# A nanobody against a staphylococcal HEAT-like repeat protein, mutant by mutant

The target was the PBS lyase HEAT-like repeat protein from Staphylococcus, or possibly one domain of it.

Target sequence: MEIKEVTQTPNPNTMKIVLQLSGDDFKPNTYSKVKDDQPDYINEILKIDGIASIFQAMNFISVDKKSDVVWDDLLPKVTDTLNEI

Starting nanobody, numbered sequentially along the chain: QVQLQESGGGLVQAGGSLRLSCTVSGRNFVPLGMGWFRQAAGKGREFVAAMNVFSGKTYHTDSVKGRFTISKDSAKNTMYLQMNSLKPEDTAVYYCAHSFRTRGLSRIEHYNNWGQGTQVTVSS

Computed backbone of the complex, before any changes:
Amino acid sequence: MEIKEVTQTPNPNTMKIVLQLSGDDFKPNTYSKVKDDQPDYINEILKIDGIASIFQAMNFISVDKKSDVVWDDLLPKVTDTLNEI
Amino acid sequence: QVQLQESGGGLVQAGGSLRLSCTVSGRNFVPLGMGWFRQAAGKGREFVAAMNVFSGKTYHTDSVKGRFTISKDSAKNTMYLQMNSLKPEDTAVYYCAHSFRTRGLSRIEHYNNWGQGTQVTVSS
Repeated sequence: MEIKEVTQTPNPNTMKIVLQLSGDDFKPNTYSKVKDDQPDYINEILKIDGIASIFQAMNFISVDKKSDVVWDDLLPKVTDTLNEI
Repeated sequence: QVQLQESGGGLVQAGGSLRLSCTVSGRNFVPLGMGWFRQAAGKGREFVAAMNVFSGKTYHTDSVKGRFTISKDSAKNTMYLQMNSLKPEDTAVYYCAHSFRTRGLSRIEHYNNWGQGTQVTVSS
């Protein structure tokens, strides 16, 4: 999966990641638990320790971390996961 | 739009030193890897050095180990290449680039955006 952009947001616990996705519009959705009926890339990110939730809309995701972890170790795990799918 | 700009190139005698700078512009942009490549006249672009921006782990090609040091200043959004003990064979156009990867940073295909390059010429 190709990452187009990674940007900080005003919330220090949230990173915005723009992806190269199919042109279909998705209804905005928030994911907080691994489930069989959601996209594989969503589940793979949620399996990473320290991830709290994912908001997905259009061609981007906003990834929320738990407040007691830092992005320094966590963000590379998220982006490496996306790059391998 | 993300833009990278190199500076600090020039003419230097063998044994001398230069420090190249790479400034990344783009509001709230978060690169994961940064790298330096070089291209000598008539040759392909080759890997010089790279850094994992978060861990600070660095990688250097063998011909520059001990002579070149890659570093960053997060407050200035700037990456540096300190080049010491320069040799005529270091003469090239030096390019900086960024990646959204932390692994395989010696691989040119893993880089997303490139600067325009800065000429380094080492005279004997």

Every structure and binding effect described here was predicted by computer, not measured.

## CDR1 and the flanking contacts

The first mutant carried R27→G in the binder's CDR1 and T102→S in its CDR3. In the model, the pair appeared to leave it no better or worse at binding than the starting design, which remained the reference. R27 had only grazed the target's T7, and glycine made no lasting contact. Serine, which is threonine minus a methyl group, kept the hydrogen bond to D80 on a target helix. Neither the long arginine nor that methyl seemed to contribute much.

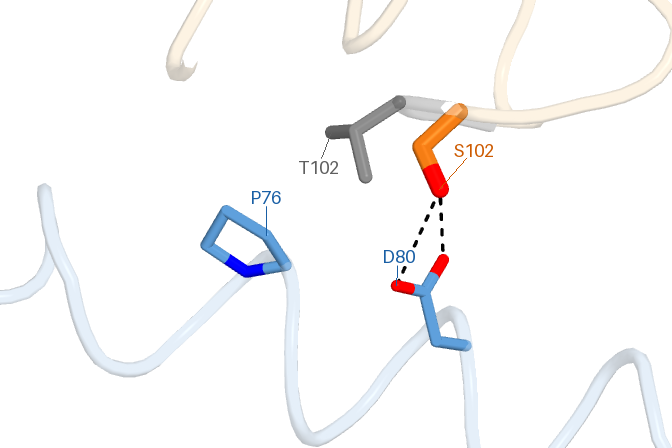
T102→S beside target P76 and D80, with the old side chain gray, the new one orange and target residues blue. Each close-up shows one of several predicted models, with close polar atoms joined by dashes; the text counts only contacts that most of the models share.

I'd call the next mutation, F29→S in CDR1, a predicted winner for binding. The phenylalanine had merely brushed V6 and T7 on a target strand, and serine brushed those and E5. A small polar residue may have suited a spot where a large hydrophobic ring found little to lie against. The contacts did not really explain the gain, however, and the binder's L32 and F54 even lost their packing against target L75. This mutant became the reference.

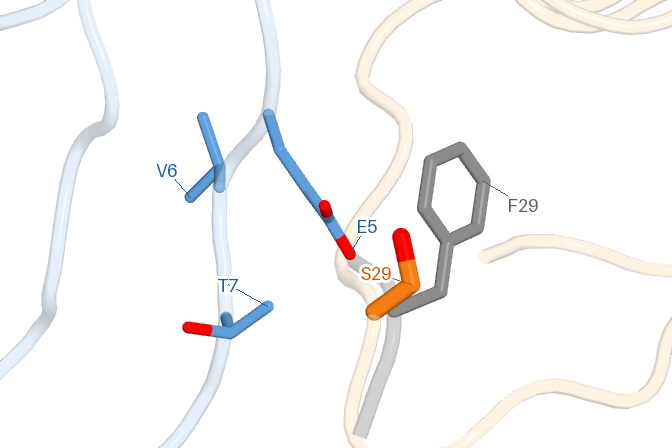
F29→S with target E5, V6 and T7.

The computed effect of combining N28→P and V30→I in CDR1 with F54→L in CDR2 was detrimental. In the reference, N28 and V30 formed backbone-to-backbone hydrogen bonds with target Q8 and V6, respectively. V30 also nestled against target V6, T7, Q8 and M15, while F54 rested on target D72 and P76. The mutant could not be placed reliably and was dropped. Proline lacks a backbone NH and restricts the chain, so it may have disturbed the pairing, though either other mutation could have been responsible.

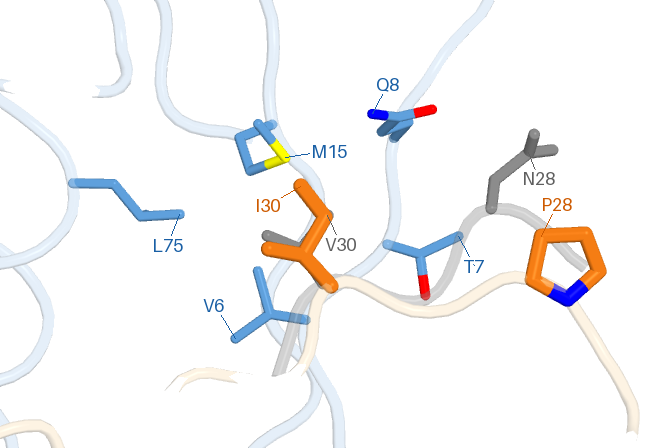
V30→I and N28→P with target V6, T7, Q8, M15 and L75.

## Side chains facing the strand and the helix

S29→T in CDR1, with F100→W and R101→Y in CDR3, appeared in the model to leave the nanobody worse at binding. F100 had lain along target I3, K4, E5 and V6, its backbone hydrogen-bonded to target N83, whereas S29 and R101 made only glancing contacts. No dependable arrangement emerged for the mutant, and the reference stood. Tryptophan's double ring might have been too bulky, but it was never tested alone.

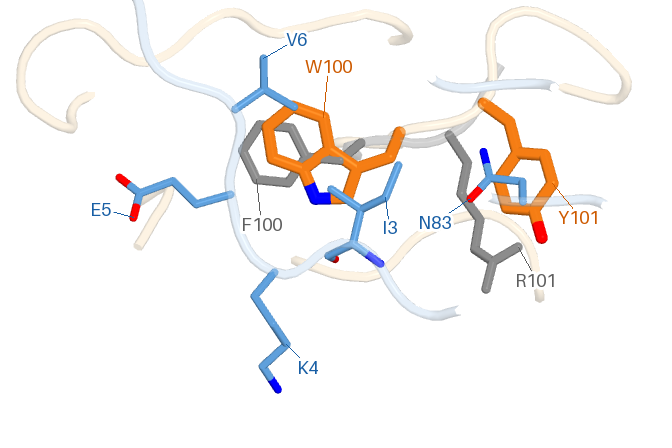
F100→W and R101→Y with target I3, K4, E5, V6 and N83.

I'd count L32→F, a single mutation in CDR1, as a predicted loser for binding. The leucine had sat against T79 on the target helix, and with phenylalanine the model no longer settled on a convincing complex. A broad, rigid ring probably fitted that space less well than a compact branched chain. Leucine stayed.

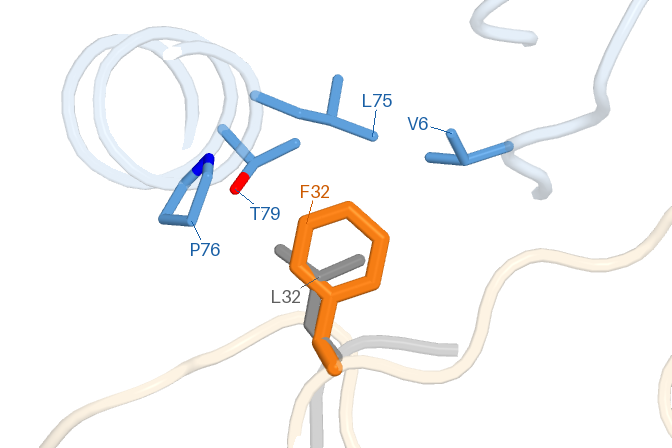
L32→F with target V6, L75, P76 and T79.

The predicted effect of F54→L together with F100→I was strongly detrimental. These mutations removed the ring lying on target D72 and P76 and the ring covering target I3 through V6, and the binder's placement became uncertain. Both replacements were hydrophobic, which suggested that size or shape also mattered at one or both sites. Neither was kept.

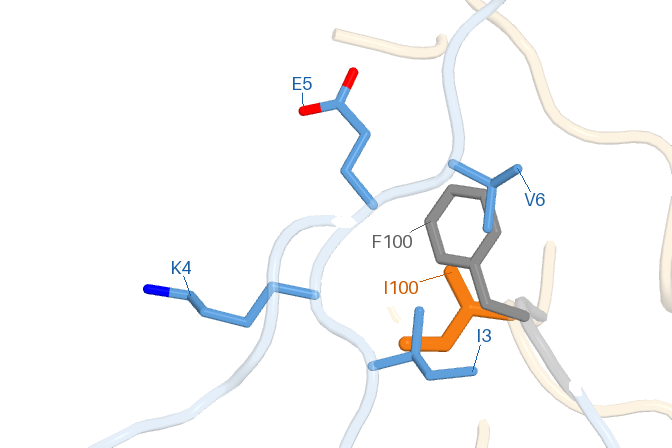
F100→I, overlaid on the reference's pose, with target I3, K4, E5 and V6.

F54→V with F100→A appeared to leave the modelled binder far worse at binding, and was also discarded. Valine and alanine offered much less surface than the rings that had met the target's helix and strand. Lost packing was a reasonable explanation, although there was no trustworthy structure to inspect and no way to divide the loss between the two positions.

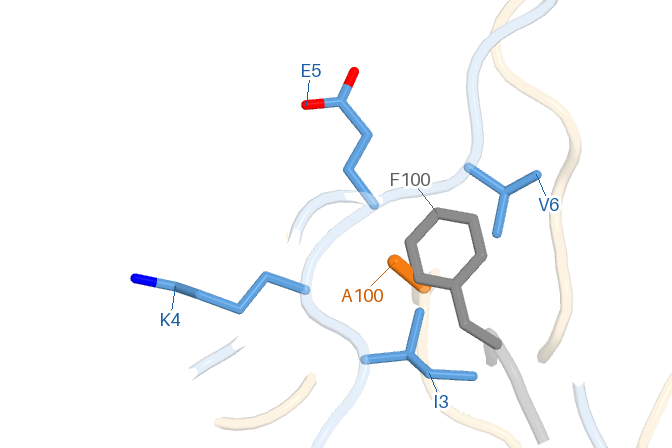
F100→A with target I3, K4, E5 and V6.

I'd call F54→I, paired with N112→D in CDR3, a heavy loser for predicted binding. Isoleucine replaced the ring on the target helix, while aspartate put a negative charge where N112 had lightly touched target I3 and K4. The model could not position this mutant with confidence, even with F100 intact. Every mutant lacking F54 had now fared poorly, which pointed to that ring without isolating it. The reference was unchanged.

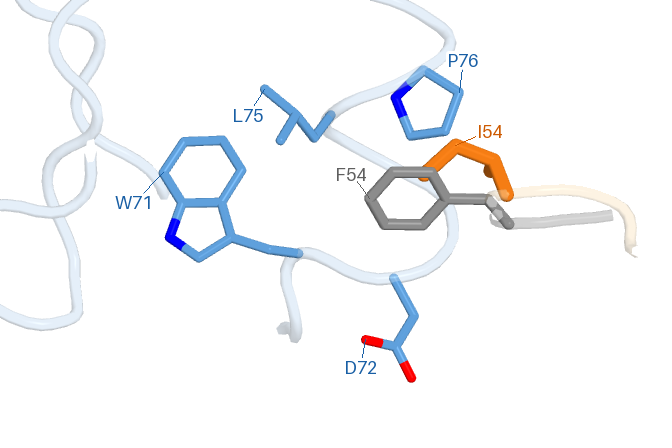
F54→I, overlaid on the reference's pose, with target W71, D72, L75 and P76.

The computed effect of F100→T alone was neutral, so phenylalanine stayed. Of the ring's broad contact with target I3 through V6, threonine retained only the packing on I3, but it added a hydrogen bond to that residue's backbone. Elsewhere, binder N112 gained a hydrogen bond to the backbone of target K4, and binder F54 regained its contact with target L75. These gains may have offset the smaller surface. An aromatic ring was evidently not the only workable choice here.

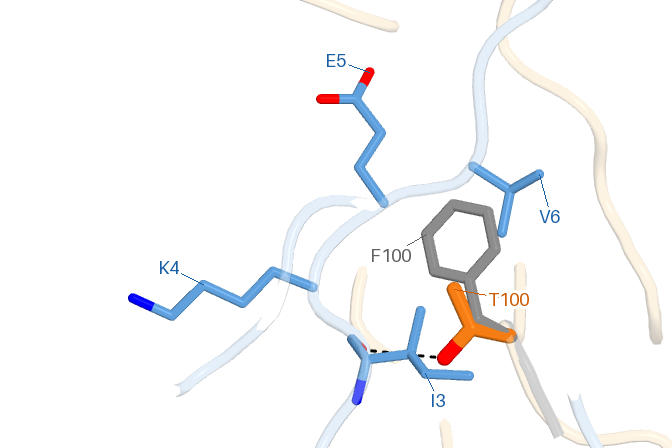
F100→T with target I3, K4, E5 and V6.

In the model, R27→N, F100→Y and R103→Y together appeared to leave binding about where it was, and none was carried forward. N27 skimmed target E5 and T7, where the reference's arginine had made no stable contact. Y100 reproduced the phenylalanine's packing and its backbone hydrogen bond to target N83. Further along CDR3, R103's salt bridge to target E84 gave way to a hydrogen bond from tyrosine, plus packing on target D80, which may have been an even trade.

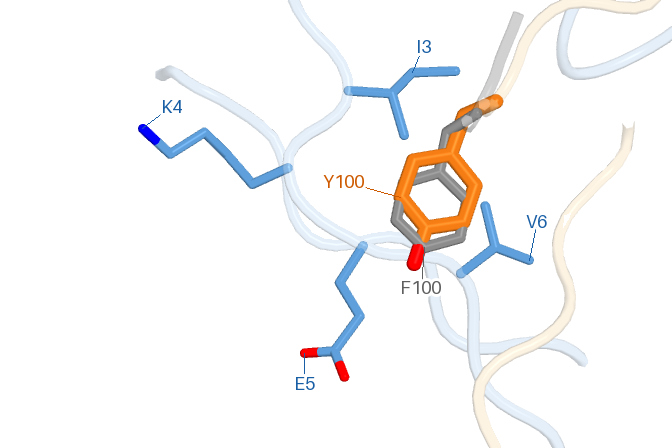
F100→Y with target I3, K4, E5 and V6.

I'd rate L32→Y a loser by a wide margin for predicted binding. In place of leucine's contact with target T79, there was no well-defined complex, and leucine was again retained. Both aromatic replacements had now hurt, consistent with limited room beside the helix. Tyrosine's larger penalty might have come from its hydroxyl, which adds length and is costly to bury without a partner.

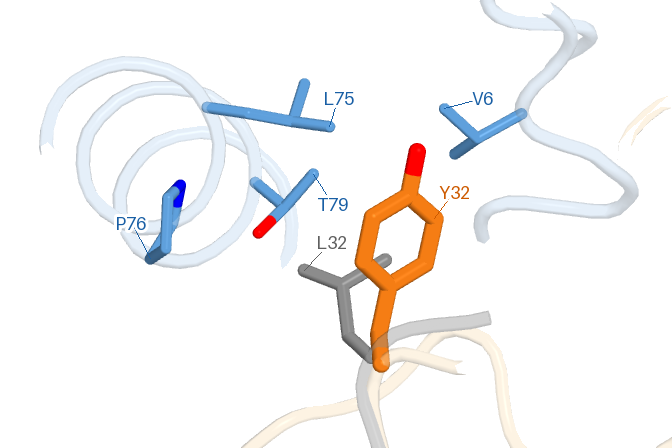
L32→Y, overlaid on the reference's pose, with target V6, L75, P76 and T79.

On its own, F100→Y had a neutral effect on modelled binding. Like phenylalanine, tyrosine covered target I3 through V6 and kept the backbone hydrogen bond to target N83. Binder N112 also picked up a hydrogen bond to the backbone of target I3, with no evident benefit. The ring seemed to do the same job with or without a hydroxyl, and the reference kept F100.

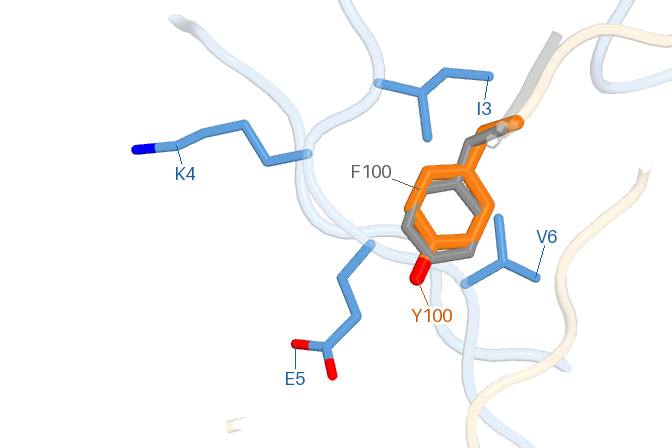
F100→Y as a single mutation, with target I3, K4, E5 and V6.

F100→E appeared, by the model's account, to leave the nanobody far worse at binding. The ring's contacts along the target strand gave way to an unresolved placement, and the mutant was set aside. Since threonine and tyrosine had been tolerated, polarity alone was an unlikely cause. Charge was more plausible: a carboxylate is costly to strip of water, and target E5 nearby could have repelled it.

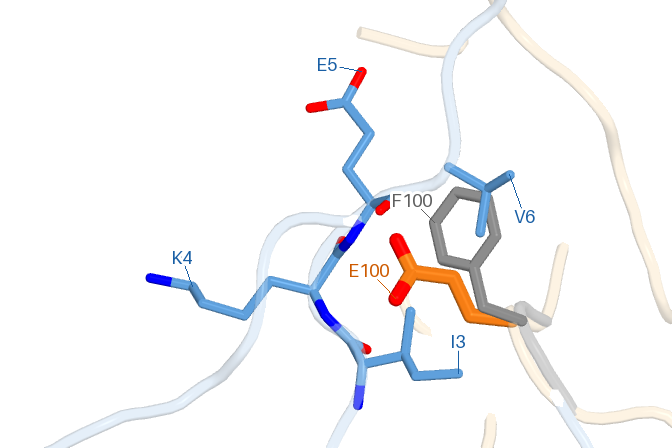
F100→E, overlaid on the reference's pose, with target I3, K4, E5 and V6.

I'd call L32→N with F100→L another large predicted loss for binding. A polar amide replaced the leucine against target T79, and a branched chain replaced the ring along target I3 through V6. Either could have weakened the packing, but the mutant gave no reliable structure and neither mutation was tried separately. The reference held.

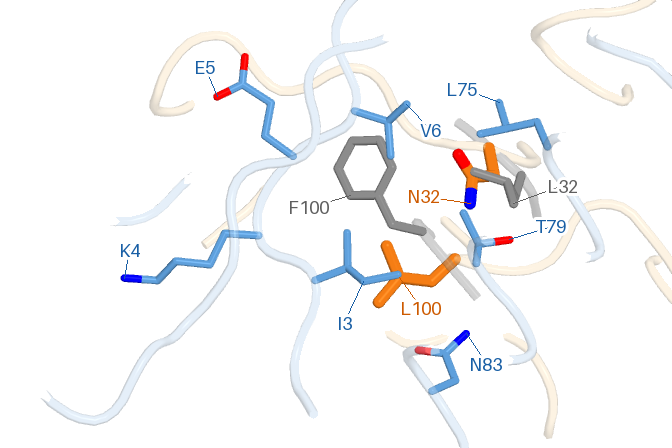
F100→L and L32→N with target I3, K4, E5, V6, L75, T79 and N83.

## Polar residues around the rim

The predicted effect of N28→D in CDR1 was neutral, and asparagine was retained. Aspartate lost the packing against target Q8 but preserved the backbone-to-backbone hydrogen bond with it. This suggested that position 28 worked mainly through its main chain, a reading also compatible with the poor showing of the earlier mutant containing proline there.

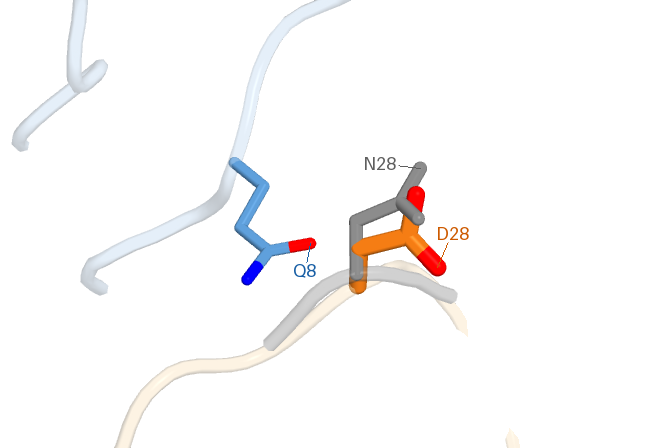
N28→D with target Q8.

In the model, T102→S with R103→K in CDR3 appeared to leave the nanobody better at binding, and this mutant became the reference. Serine maintained the hydrogen bond to target D80. Lysine gave up arginine's salt bridge to target E84 and only grazed D80, while binder F54 recovered its packing on target L75. T102→S had earlier been part of a neutral mutant, hinting that lysine mattered, but the backgrounds differed. The salt bridge seemed dispensable, and the shorter residue may have let the binder settle differently on the helix.

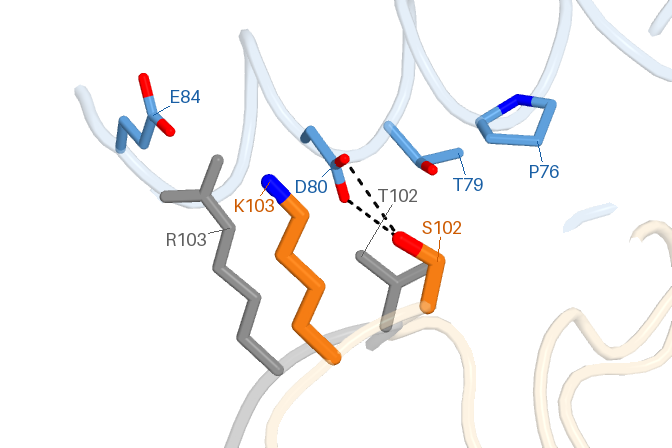
T102→S and R103→K with target P76, T79, D80 and E84.

I'd call the CDR3 combination S99→A, I108→E and N112→Q a big winner for predicted binding, and all three were kept. N112 had only brushed target E2 and I3. Glutamine, longer by one methylene, hydrogen-bonded to target E2 and lay against K4. That extra reach was the most visible explanation, but it was not isolated. Positions 99 and 108 had no persistent target contact before or after, yet could have influenced the loop's shape.

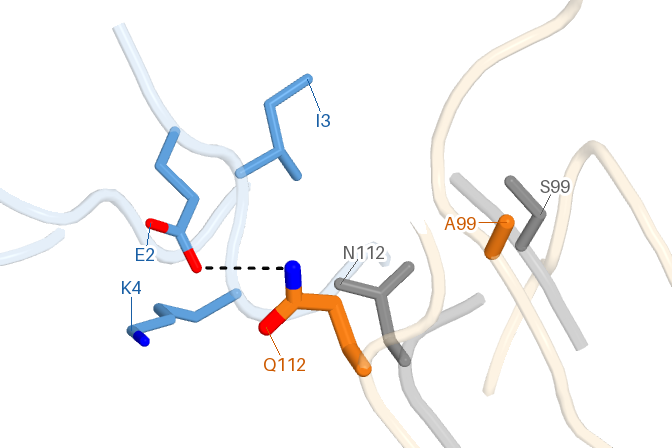
N112→Q and S99→A with target E2, I3 and K4.

## The interface as a whole

That last mutant was the best design overall, carrying F29→S, S99→A, T102→S, R103→K, I108→E and N112→Q. It was predicted to bind far better than the starting nanobody, although confidence in its modelled interface was only moderate.

Final sequence: QVQLQESGGGLVQAGGSLRLSCTVSGRNSVPLGMGWFRQAAGKGREFVAAMNVFSGKTYHTDSVKGRFTISKDSAKNTMYLQMNSLKPEDTAVYYCAHAFRSKGLSREEHYQNWGQGTQVTVSS

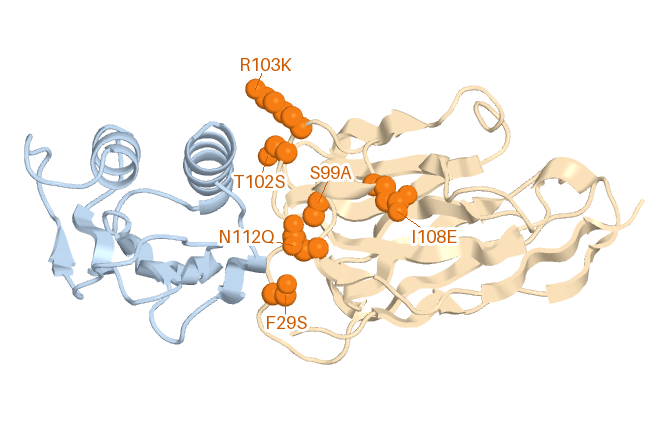
The final complex, with the target pale blue, the binder pale orange and side chains that differ from the start as orange spheres.

The predictions favored a binder that engaged both the target's N-terminal strand and its helix from D72 to N83. Along the strand, binder positions 28 and 30 paired backbone to backbone with target Q8 and V6. Asparagine or aspartate served at 28, and valine at 30 also reached target M15. Binder position 100 covered target I3 through V6 with phenylalanine or tyrosine, while threonine did about as well with less packing and new hydrogen bonds.

Against the helix, the predictions favored leucine at binder position 32, on target P76 and T79, and phenylalanine at 54, on target D72, L75 and P76. Around the rim they preferred serine to phenylalanine at 29. They also favored the binder's S102 with K103, and a Q112 reaching target E2 and K4, accompanied by A99 and E108, though these gains belonged to the combinations.

The clearest things to avoid, by these predictions, were an aromatic ring at binder position 32 and glutamate at 100. Replacing F54 with an aliphatic residue also looked risky, as did proline at 28, asparagine at 32, and tryptophan or a purely aliphatic side chain at 100, but each of those was seen only alongside other mutations.